The target is a DUF7455 domain-containing protein from Actinomycetes. "DUF" marks a domain of unknown function, and the sequence below may be one domain of a longer protein.

Target sequence: MTTTASPDLTASALTAADRCDACGAQGYVRVLMDAGELIFCAHHARKHAETIDRVATHVHDETSKLYEPESAEA

The site has three parts. A loop from C20 to A25 carries the acidic D21, and two strand segments, around M33 and from G36 to F40, include the greasy L38 and F40. The helical residues between H43 and V55 add a basic cluster: H43, H44, K47 and H48.

The binder is a nanobody (VHH), numbered sequentially along the chain shown rather than by an antibody scheme. Its three variable loops are CDR1, CDR2 and CDR3.

Starting binder: QVQLVESGGGLVQAGGSLRLSCAASGSESSINAMGWYRQAPGKERELVAAISSDGITNYADSVKGRFTISRDNAKNTVYLQMNSLKPEDTAVYYCNFRDIERALLSGGRVEYWGKGTPVTVSS

A model of the two together, with the target as the first chain:
Amino acid sequence: MTTTASPDLTASALTAADRCDACGAQGYVRVLMDAGELIFCAHHARKHAETIDRVATHVHDETSKLYEPESAEA
Amino acid sequence: QVQLVESGGGLVQAGGSLRLSCAASGSESSINAMGWYRQAPGKERELVAAISSDGITNYADSVKGRFTISRDNAKNTVYLQMNSLKPEDTAVYYCNFRDIERALLSGGRVEYWGKGTPVTVSS
Repeated sequence: MTTTASPDLTASALTAADRCDACGAQGYVRVLMDAGELIFCAHHARKHAETIDRVATHVHDETSKLYEPESAEA
Repeated sequence: QVQLVESGGGLVQAGGSLRLSCAASGSESSINAMGWYRQAPGKERELVAAISSDGITNYADSVKGRFTISRDNAKNTVYLQMNSLKPEDTAVYYCNFRDIERALLSGGRVEYWGKGTPVTVSS
């Protein structure tokens, strides 16, 4: 995928600069919506999961990096 | 509309302490985030500390162990206890409020800033 692709693989990895909008911890989930985005840590992504599912146009989820880089539990 | 009123800044000697307060008015949301940012002359604004509605806190590495953020949900007020102050902590400190519930419903970030309270730490 060498051209500008659709947002389904929002190419950018989340970095230390991407902070959870709810608590300021490092962000692991980027939630894209019609007018912008929110970034959440794993905890707050879980807390708001049902609402995120209803409102997000796309979710970029890197939470697997927290627990088991080789094996995901969730 | 949310209005933020900061207080508690001032001049203090290195090693001293200050307690900042910021009261938010005009919001009934129970899902919100509050925090403190600072901006020194010639630098970008940086996060100092944040606290979620469920009490989860996070701090910049440069202030961990010295600063404590807390909140009083009944008063919609956030506090920053700043201990062991250093000259490098000199900055204008800004209160920040984010309405997470409204952001999710409106499809984009909803945030508000205070006017700032200057803090000067002399050596």

Each step changes the parent sequence, meaning the best design so far, and a variant replaces it only by doing better. All structures are computed models, and whether a change helps or hurts binding is likewise a computed prediction, never tested at the bench.

### Step 1: G107→F + G108→S

With both CDR3 mutations in place, the modelled interface deteriorates, and the parent sequence stays. G107 pairs backbone to backbone with the target's A35 and G36, and F107 keeps that pairing while also touching V55. S108 gains contact with A35, where G108 only grazed the strand. Elsewhere, the binder's L104 loses F40. Perhaps the bulky phenylalanine disturbs its greasy neighbor, but the new contacts alone would not suggest a loss.

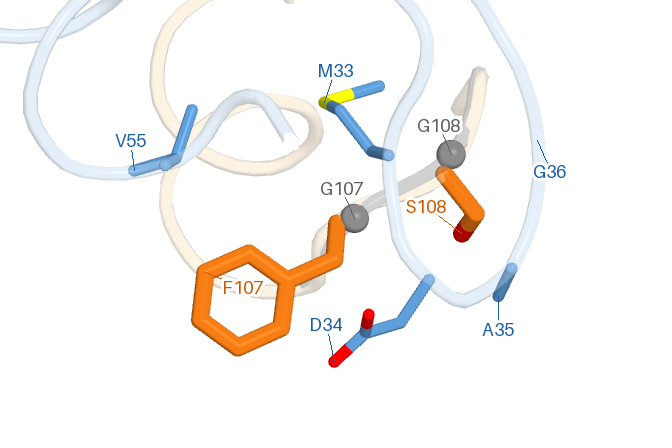
G107→F + G108→S near the target's M33, A35, G36 and V55, with the old side chains gray, the new ones orange and the target's residues blue. Each close-up shows one of several predicted models, with close polar atoms joined by dashes; the text follows the consensus of the predictions, so the two can differ.

### Step 2: S52→E + I56→P

These two CDR2 mutations make the modelled interaction much weaker, so the parent sequence is kept. S52 rests on the target's C23, and I56 on C23 and H44. E52 turns to the basic cluster instead, with an H-bond to H44 and a salt bridge to K47, while P56 has no lasting contact. The binder's D54 loses its H-bonds to H43 and H44. A likely reason is that the second acid competes with D54 for the same basic residues.

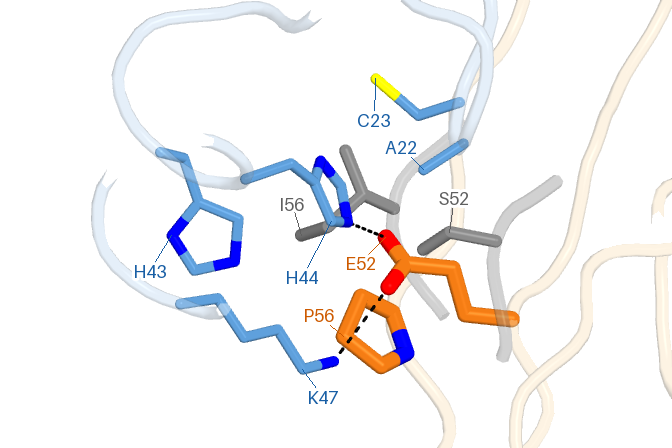
S52→E + I56→P beside the target's C23, H43, H44 and K47.

### Step 3: E28→I + A33→R

Here the modelled interface improves, and the double variant becomes the parent sequence. Residue 28, in CDR1, touches nothing on the target before or after. A33, also in CDR1, only rests on A22. R33 keeps that contact, adds C23 and forms an H-bond to the backbone of C20. The longer, polar side chain probably reaches more of the loop, though the two mutations were not separated.

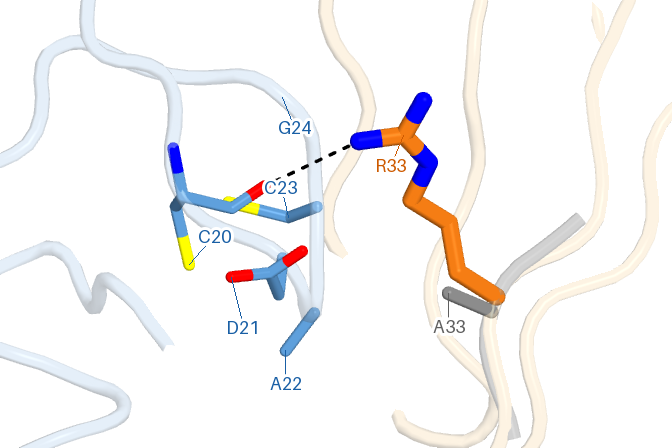
A33→R at the target loop, with C20, D21, A22, C23 and G24 drawn.

### Step 4: L104→T + G107→W

Together these CDR3 mutations weaken the modelled interaction greatly, and the parent sequence remains. L104 lies against the target's L38, F40, H48 and T51, and G107 pairs through its backbone with G36. In the variant, the model no longer settles on a reliable placement, so no new contacts can be read. Threonine is smaller and more polar than leucine, which probably suits this greasy patch less well; tryptophan's share is unknown.

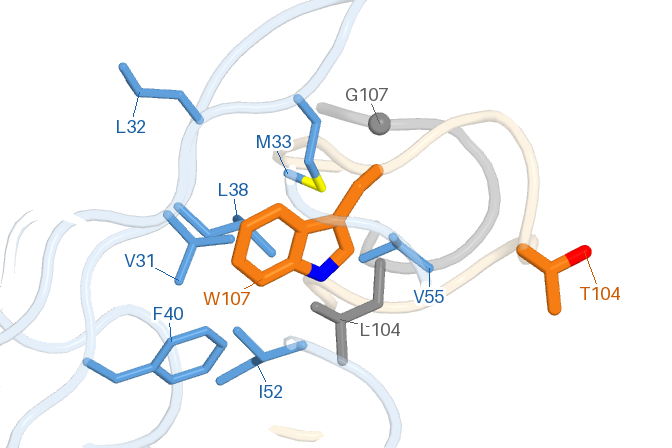
L104→T + G107→W, with the variant laid onto the parent's pose, near the target's M33, L38, F40 and V55.

### Step 5: L104→I + G107→A

The same two positions now take milder replacements, yet the modelled interface again deteriorates badly. The parent sequence is unchanged. It still has L104 against L38, F40, H48 and T51, and G107 paired with G36, while the variant has no dependable pose. Isoleucine is as greasy as leucine, so greasiness alone does not seem to be enough here; side-chain shape may matter too. Which mutation does the harm is not resolved.

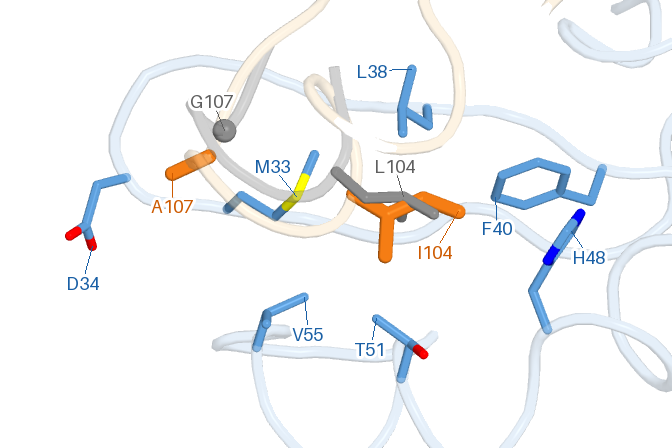
L104→I + G107→A near the target's L38, F40, H48, T51 and V55.

### Step 6: N58→D + S106→D

Two new acids, one in CDR2 and one in CDR3, leave the modelled interaction weaker, and the parent sequence stands. N58 forms an H-bond to the backbone of the target's G24 and rests on G24 and A25; D58 merely grazes C23 and G24. Residue 106 skims A35 either way. R33 also loses its H-bond to C20, and D54 its H-bond to H43. Trading a neutral amide for a negative charge probably suits this loop poorly.

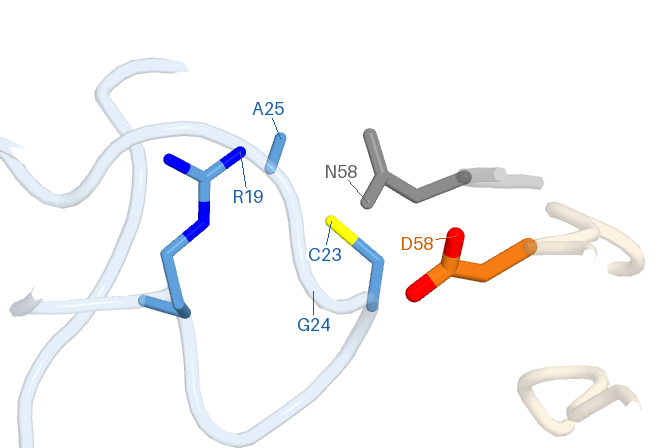
N58→D beside the target's R19, C23, G24 and A25.

### Step 7: I31→D + G108→K

This pair, one mutation in CDR1 and one in CDR3, improves the modelled interface and is carried forward as the new parent sequence. I31 rests on the target's H48. D31 keeps that contact, adds an H-bond to H48 and forms a salt bridge with K47. K108 settles on A35, where G108 only brushed M33 and G36. An acid beside a basic cluster is a plausible source of the gain, but K108 may contribute as well.

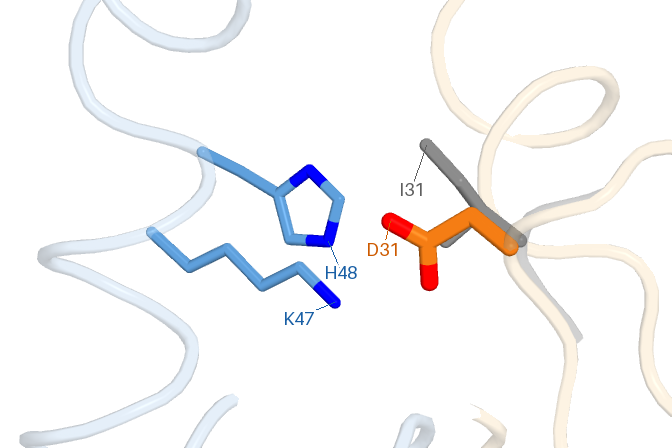
I31→D facing the target's K47 and H48.

### Step 8: R33→M + A103→V

The modelled interaction becomes far weaker with these mutations in CDR1 and CDR3, and the parent sequence holds. R33 has its H-bond to the backbone of C20 and contacts with A22 and C23, while A103 sits against L38. No trustworthy pose emerges for the variant. Methionine is long but uncharged, so it cannot replace arginine's polar contact, which may be part of the cost. Valine's added bulk could also matter.

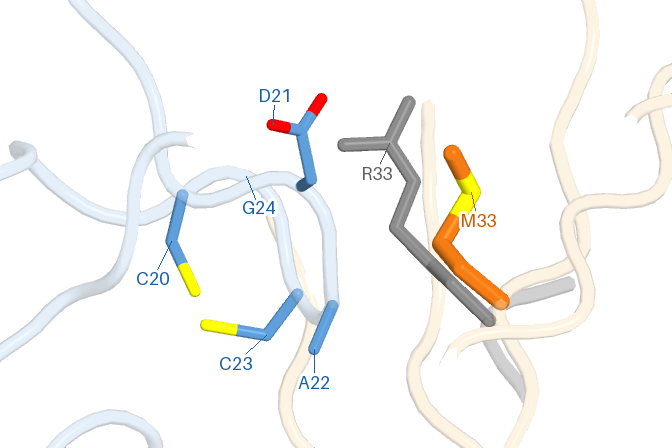
R33→M at the target's C20, D21, A22, C23 and G24.

### Step 9: S52→N + R109→G

A large loss follows from this combination of CDR2 and CDR3 mutations: the modelled interface deteriorates sharply, and the parent sequence stays. N52 gains an H-bond to the backbone of A22. R109, which had a salt bridge with D21 and rested on L38, becomes a glycine with no lasting contact. The whole pose shifts; R33 now pairs with D21 but leaves A22 and C23, and D31 loses K47. Removing R109's positive charge near D21 is the likelier cause.

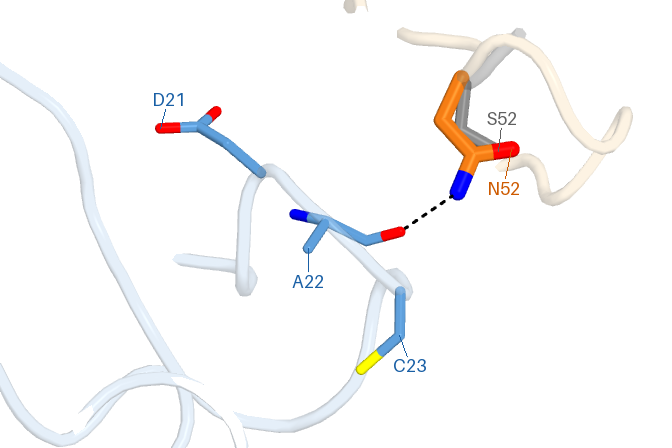
S52→N near the target's D21, A22 and C23, with the old binder laid onto the new pose.

### Step 10: S52→K + I100→L

With lysine in CDR2 and leucine in CDR3, the modelled interaction is much weaker, and the parent sequence is retained. S52 touches C23, and I100 reaches D21, A22, F40 and H48. The variant has no pose firm enough to interpret. One possible reason is that a long, positive lysine fits badly near the target's basic cluster, but the change of shape at residue 100 cannot be excluded.

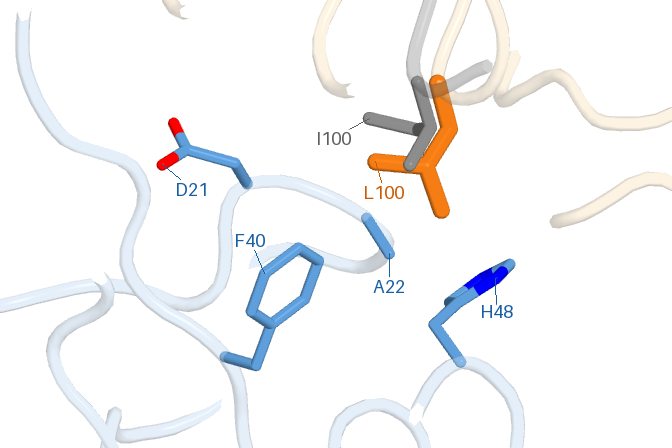
I100→L among the target's D21, A22, F40 and H48.

### Step 11: D54→L + I100→V

Once more the modelled interface deteriorates greatly, and these mutations are not kept. In the parent sequence, D54 has H-bonds to H43 and H44 and a salt bridge with K47, while I100 fills its place against D21, A22, F40 and H48. The variant's placement is too uncertain to show replacement contacts. Leucine has no charge to offer K47, a probable handicap; valine, smaller than isoleucine, may add to it.

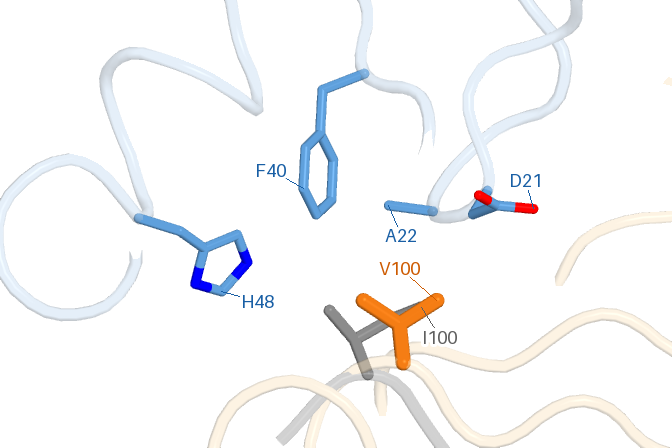
I100→V among the target's D21, A22, F40 and H48.

### Step 12: S52→L + D54→Q

Both mutations fall in CDR2, and the modelled interaction weakens severely; the parent sequence carries on. S52 had rested on C23, and D54 had held H43, H44 and K47. Again the model finds no convincing pose. Glutamine is polar but neutral, so it cannot form D54's salt bridge with K47, which may explain part of the drop. The effect of the larger, greasy L52 is not isolated.

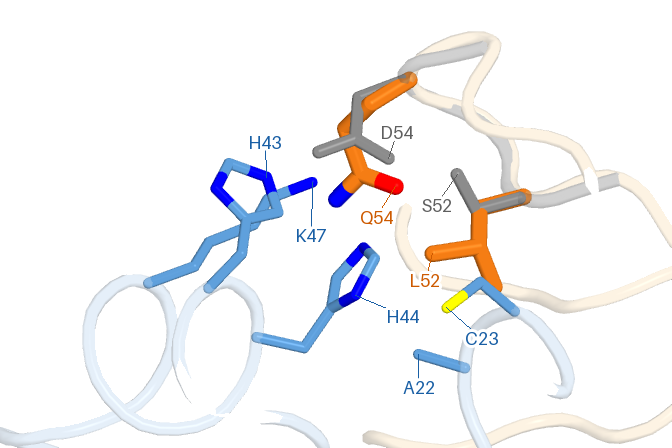
S52→L + D54→Q, with the variant laid onto the parent's pose, near the target's C23, H43, H44 and K47.

### Step 13: L105→R + S106→F

These neighboring CDR3 mutations improve the modelled interface, and the variant becomes the parent sequence. The contacts do not explain why. Residue 105 has no lasting contact with the target before or after, and residue 106 just skims A35 in both models. D31 even loses its salt bridge with K47, though its H-bond to H48 remains.

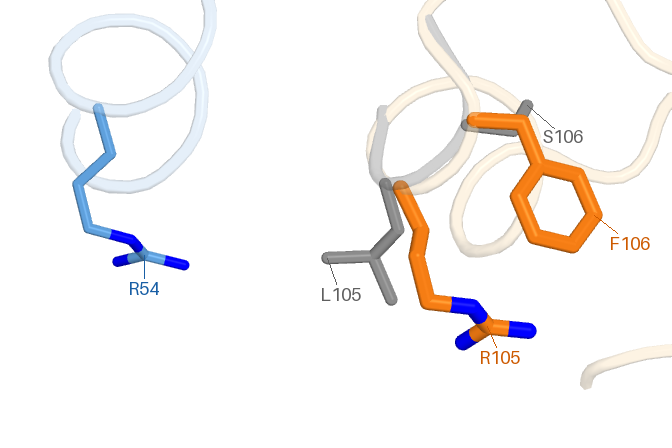
L105→R + S106→F, with the target's R54 drawn.

### Step 14: D54→N + L104→M

The modelled interaction gets weaker with this pair, so the parent sequence is not replaced. D54's H-bonds to H43 and H44 and its salt bridge with K47 all disappear, and N54 barely reaches H44. M104 still lies against F40, H48 and T51 but gives up L38. Asparagine is close to aspartate in size but lacks its charge, so the lost charge is a reasonable suspect, with L104→M possibly contributing.

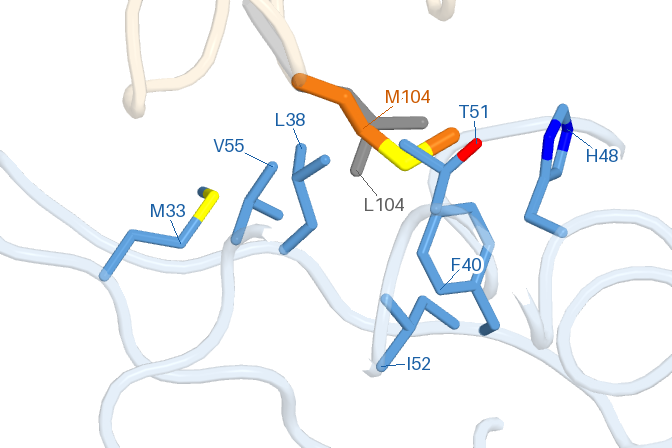
L104→M near the target's L38, F40, H48, T51 and V55.

### Step 15: A103→E + K108→G

Changing these two CDR3 positions makes the modelled interface far worse, and the parent sequence stays in place. E103 still touches L38, as A103 did, but G108 loses K108's contact with A35. D31 regains its salt bridge with K47, while R33 leaves D21 and N58 loses its H-bond to the backbone of C23. A charged glutamate against a greasy leucine is a likely mismatch, though the loss of K108 may also count.

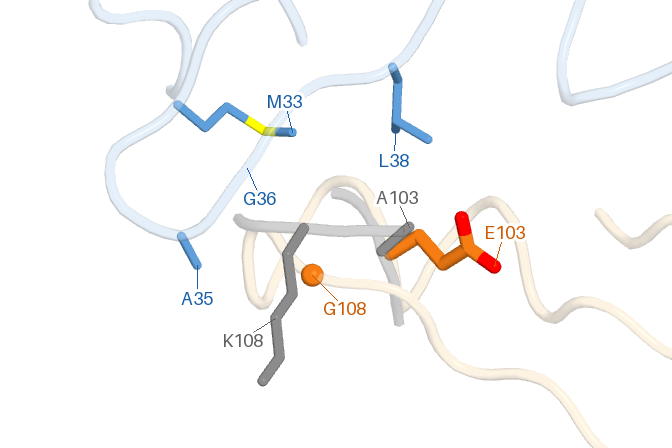
A103→E + K108→G near the target's M33, A35, G36 and L38.

### Step 16: I56→P + L104→I

The modelled interaction weakens greatly when these CDR2 and CDR3 mutations are combined, and the parent sequence is kept. I56 touches C23, H43 and H44; P56 keeps only H44. I104 stays on H48 and T51 and picks up V55, but loses L38 and F40. R33 also leaves D21, and I100 leaves H48. Isoleucine's different shape may prevent it from covering the patch as leucine does, while proline's smaller side chain could add to the loss.

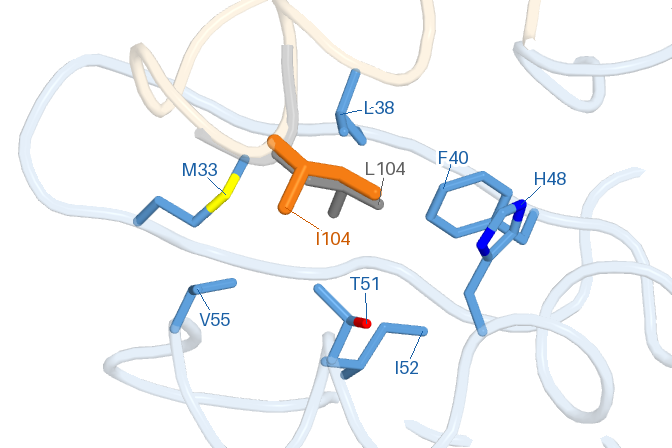
L104→I near the target's L38, F40, H48, T51 and V55.

### Where the design ends up

The best design is the variant from step 13, with E28→I, I31→D, A33→R, L105→R, S106→F and G108→K relative to the start. Its modelled interaction is much stronger than the starting binder's, and its predicted pose is a confident one.

Final binder: QVQLVESGGGLVQAGGSLRLSCAASGSISSDNRMGWYRQAPGKERELVAAISSDGITNYADSVKGRFTISRDNAKNTVYLQMNSLKPEDTAVYYCNFRDIERALRFGKRVEYWGKGTPVTVSS

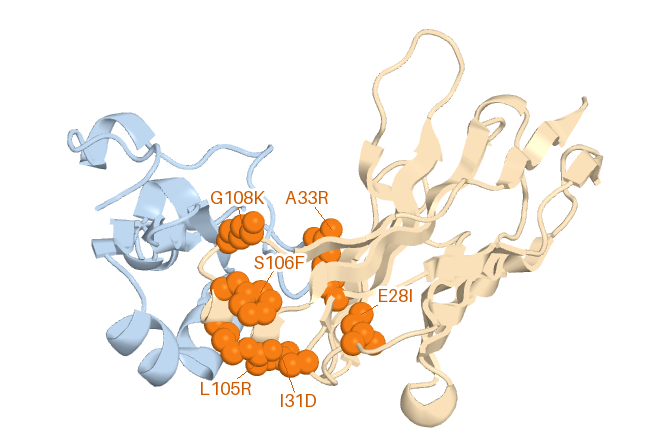
The whole final complex, with the target pale blue, the binder pale orange and the side chains that differ from the start shown as orange spheres.

### What this target wants from a binder

The predictions favor matching charge to each end of the site. Near the target's D21, they favor arginine: R98 and R109 both form salt bridges with it, and R33 adds contacts along the same loop. Losing R33 or R109 accompanies large setbacks, while R98 was never varied. Facing H43, H44 and K47, an acid at position 54 looks best, since leucine, glutamine and asparagine all appear in weaker variants. D31 beside H48 fits the same pattern.

Between these ends, the predictions favor greasy side chains of a particular shape. L104 covers L38 and F40, and threonine, isoleucine and methionine all come with losses. I100 likewise fares worse as leucine or valine, and I56 as proline. A small residue seems best at 103, against L38, and at 52, beside C23, where glutamate, asparagine, lysine and leucine all accompany large losses. N58 is better left as a neutral amide than made an acid, and glycine is the safest choice at 107, where the backbone pairs with the strand.

Every step changed two positions at once, so these lessons are strongest where several variants agree, as at 52, 54 and 104, and weaker where only one was tried. The gain with R105 and F106 is worth keeping, but the contacts offer no rule to draw from it.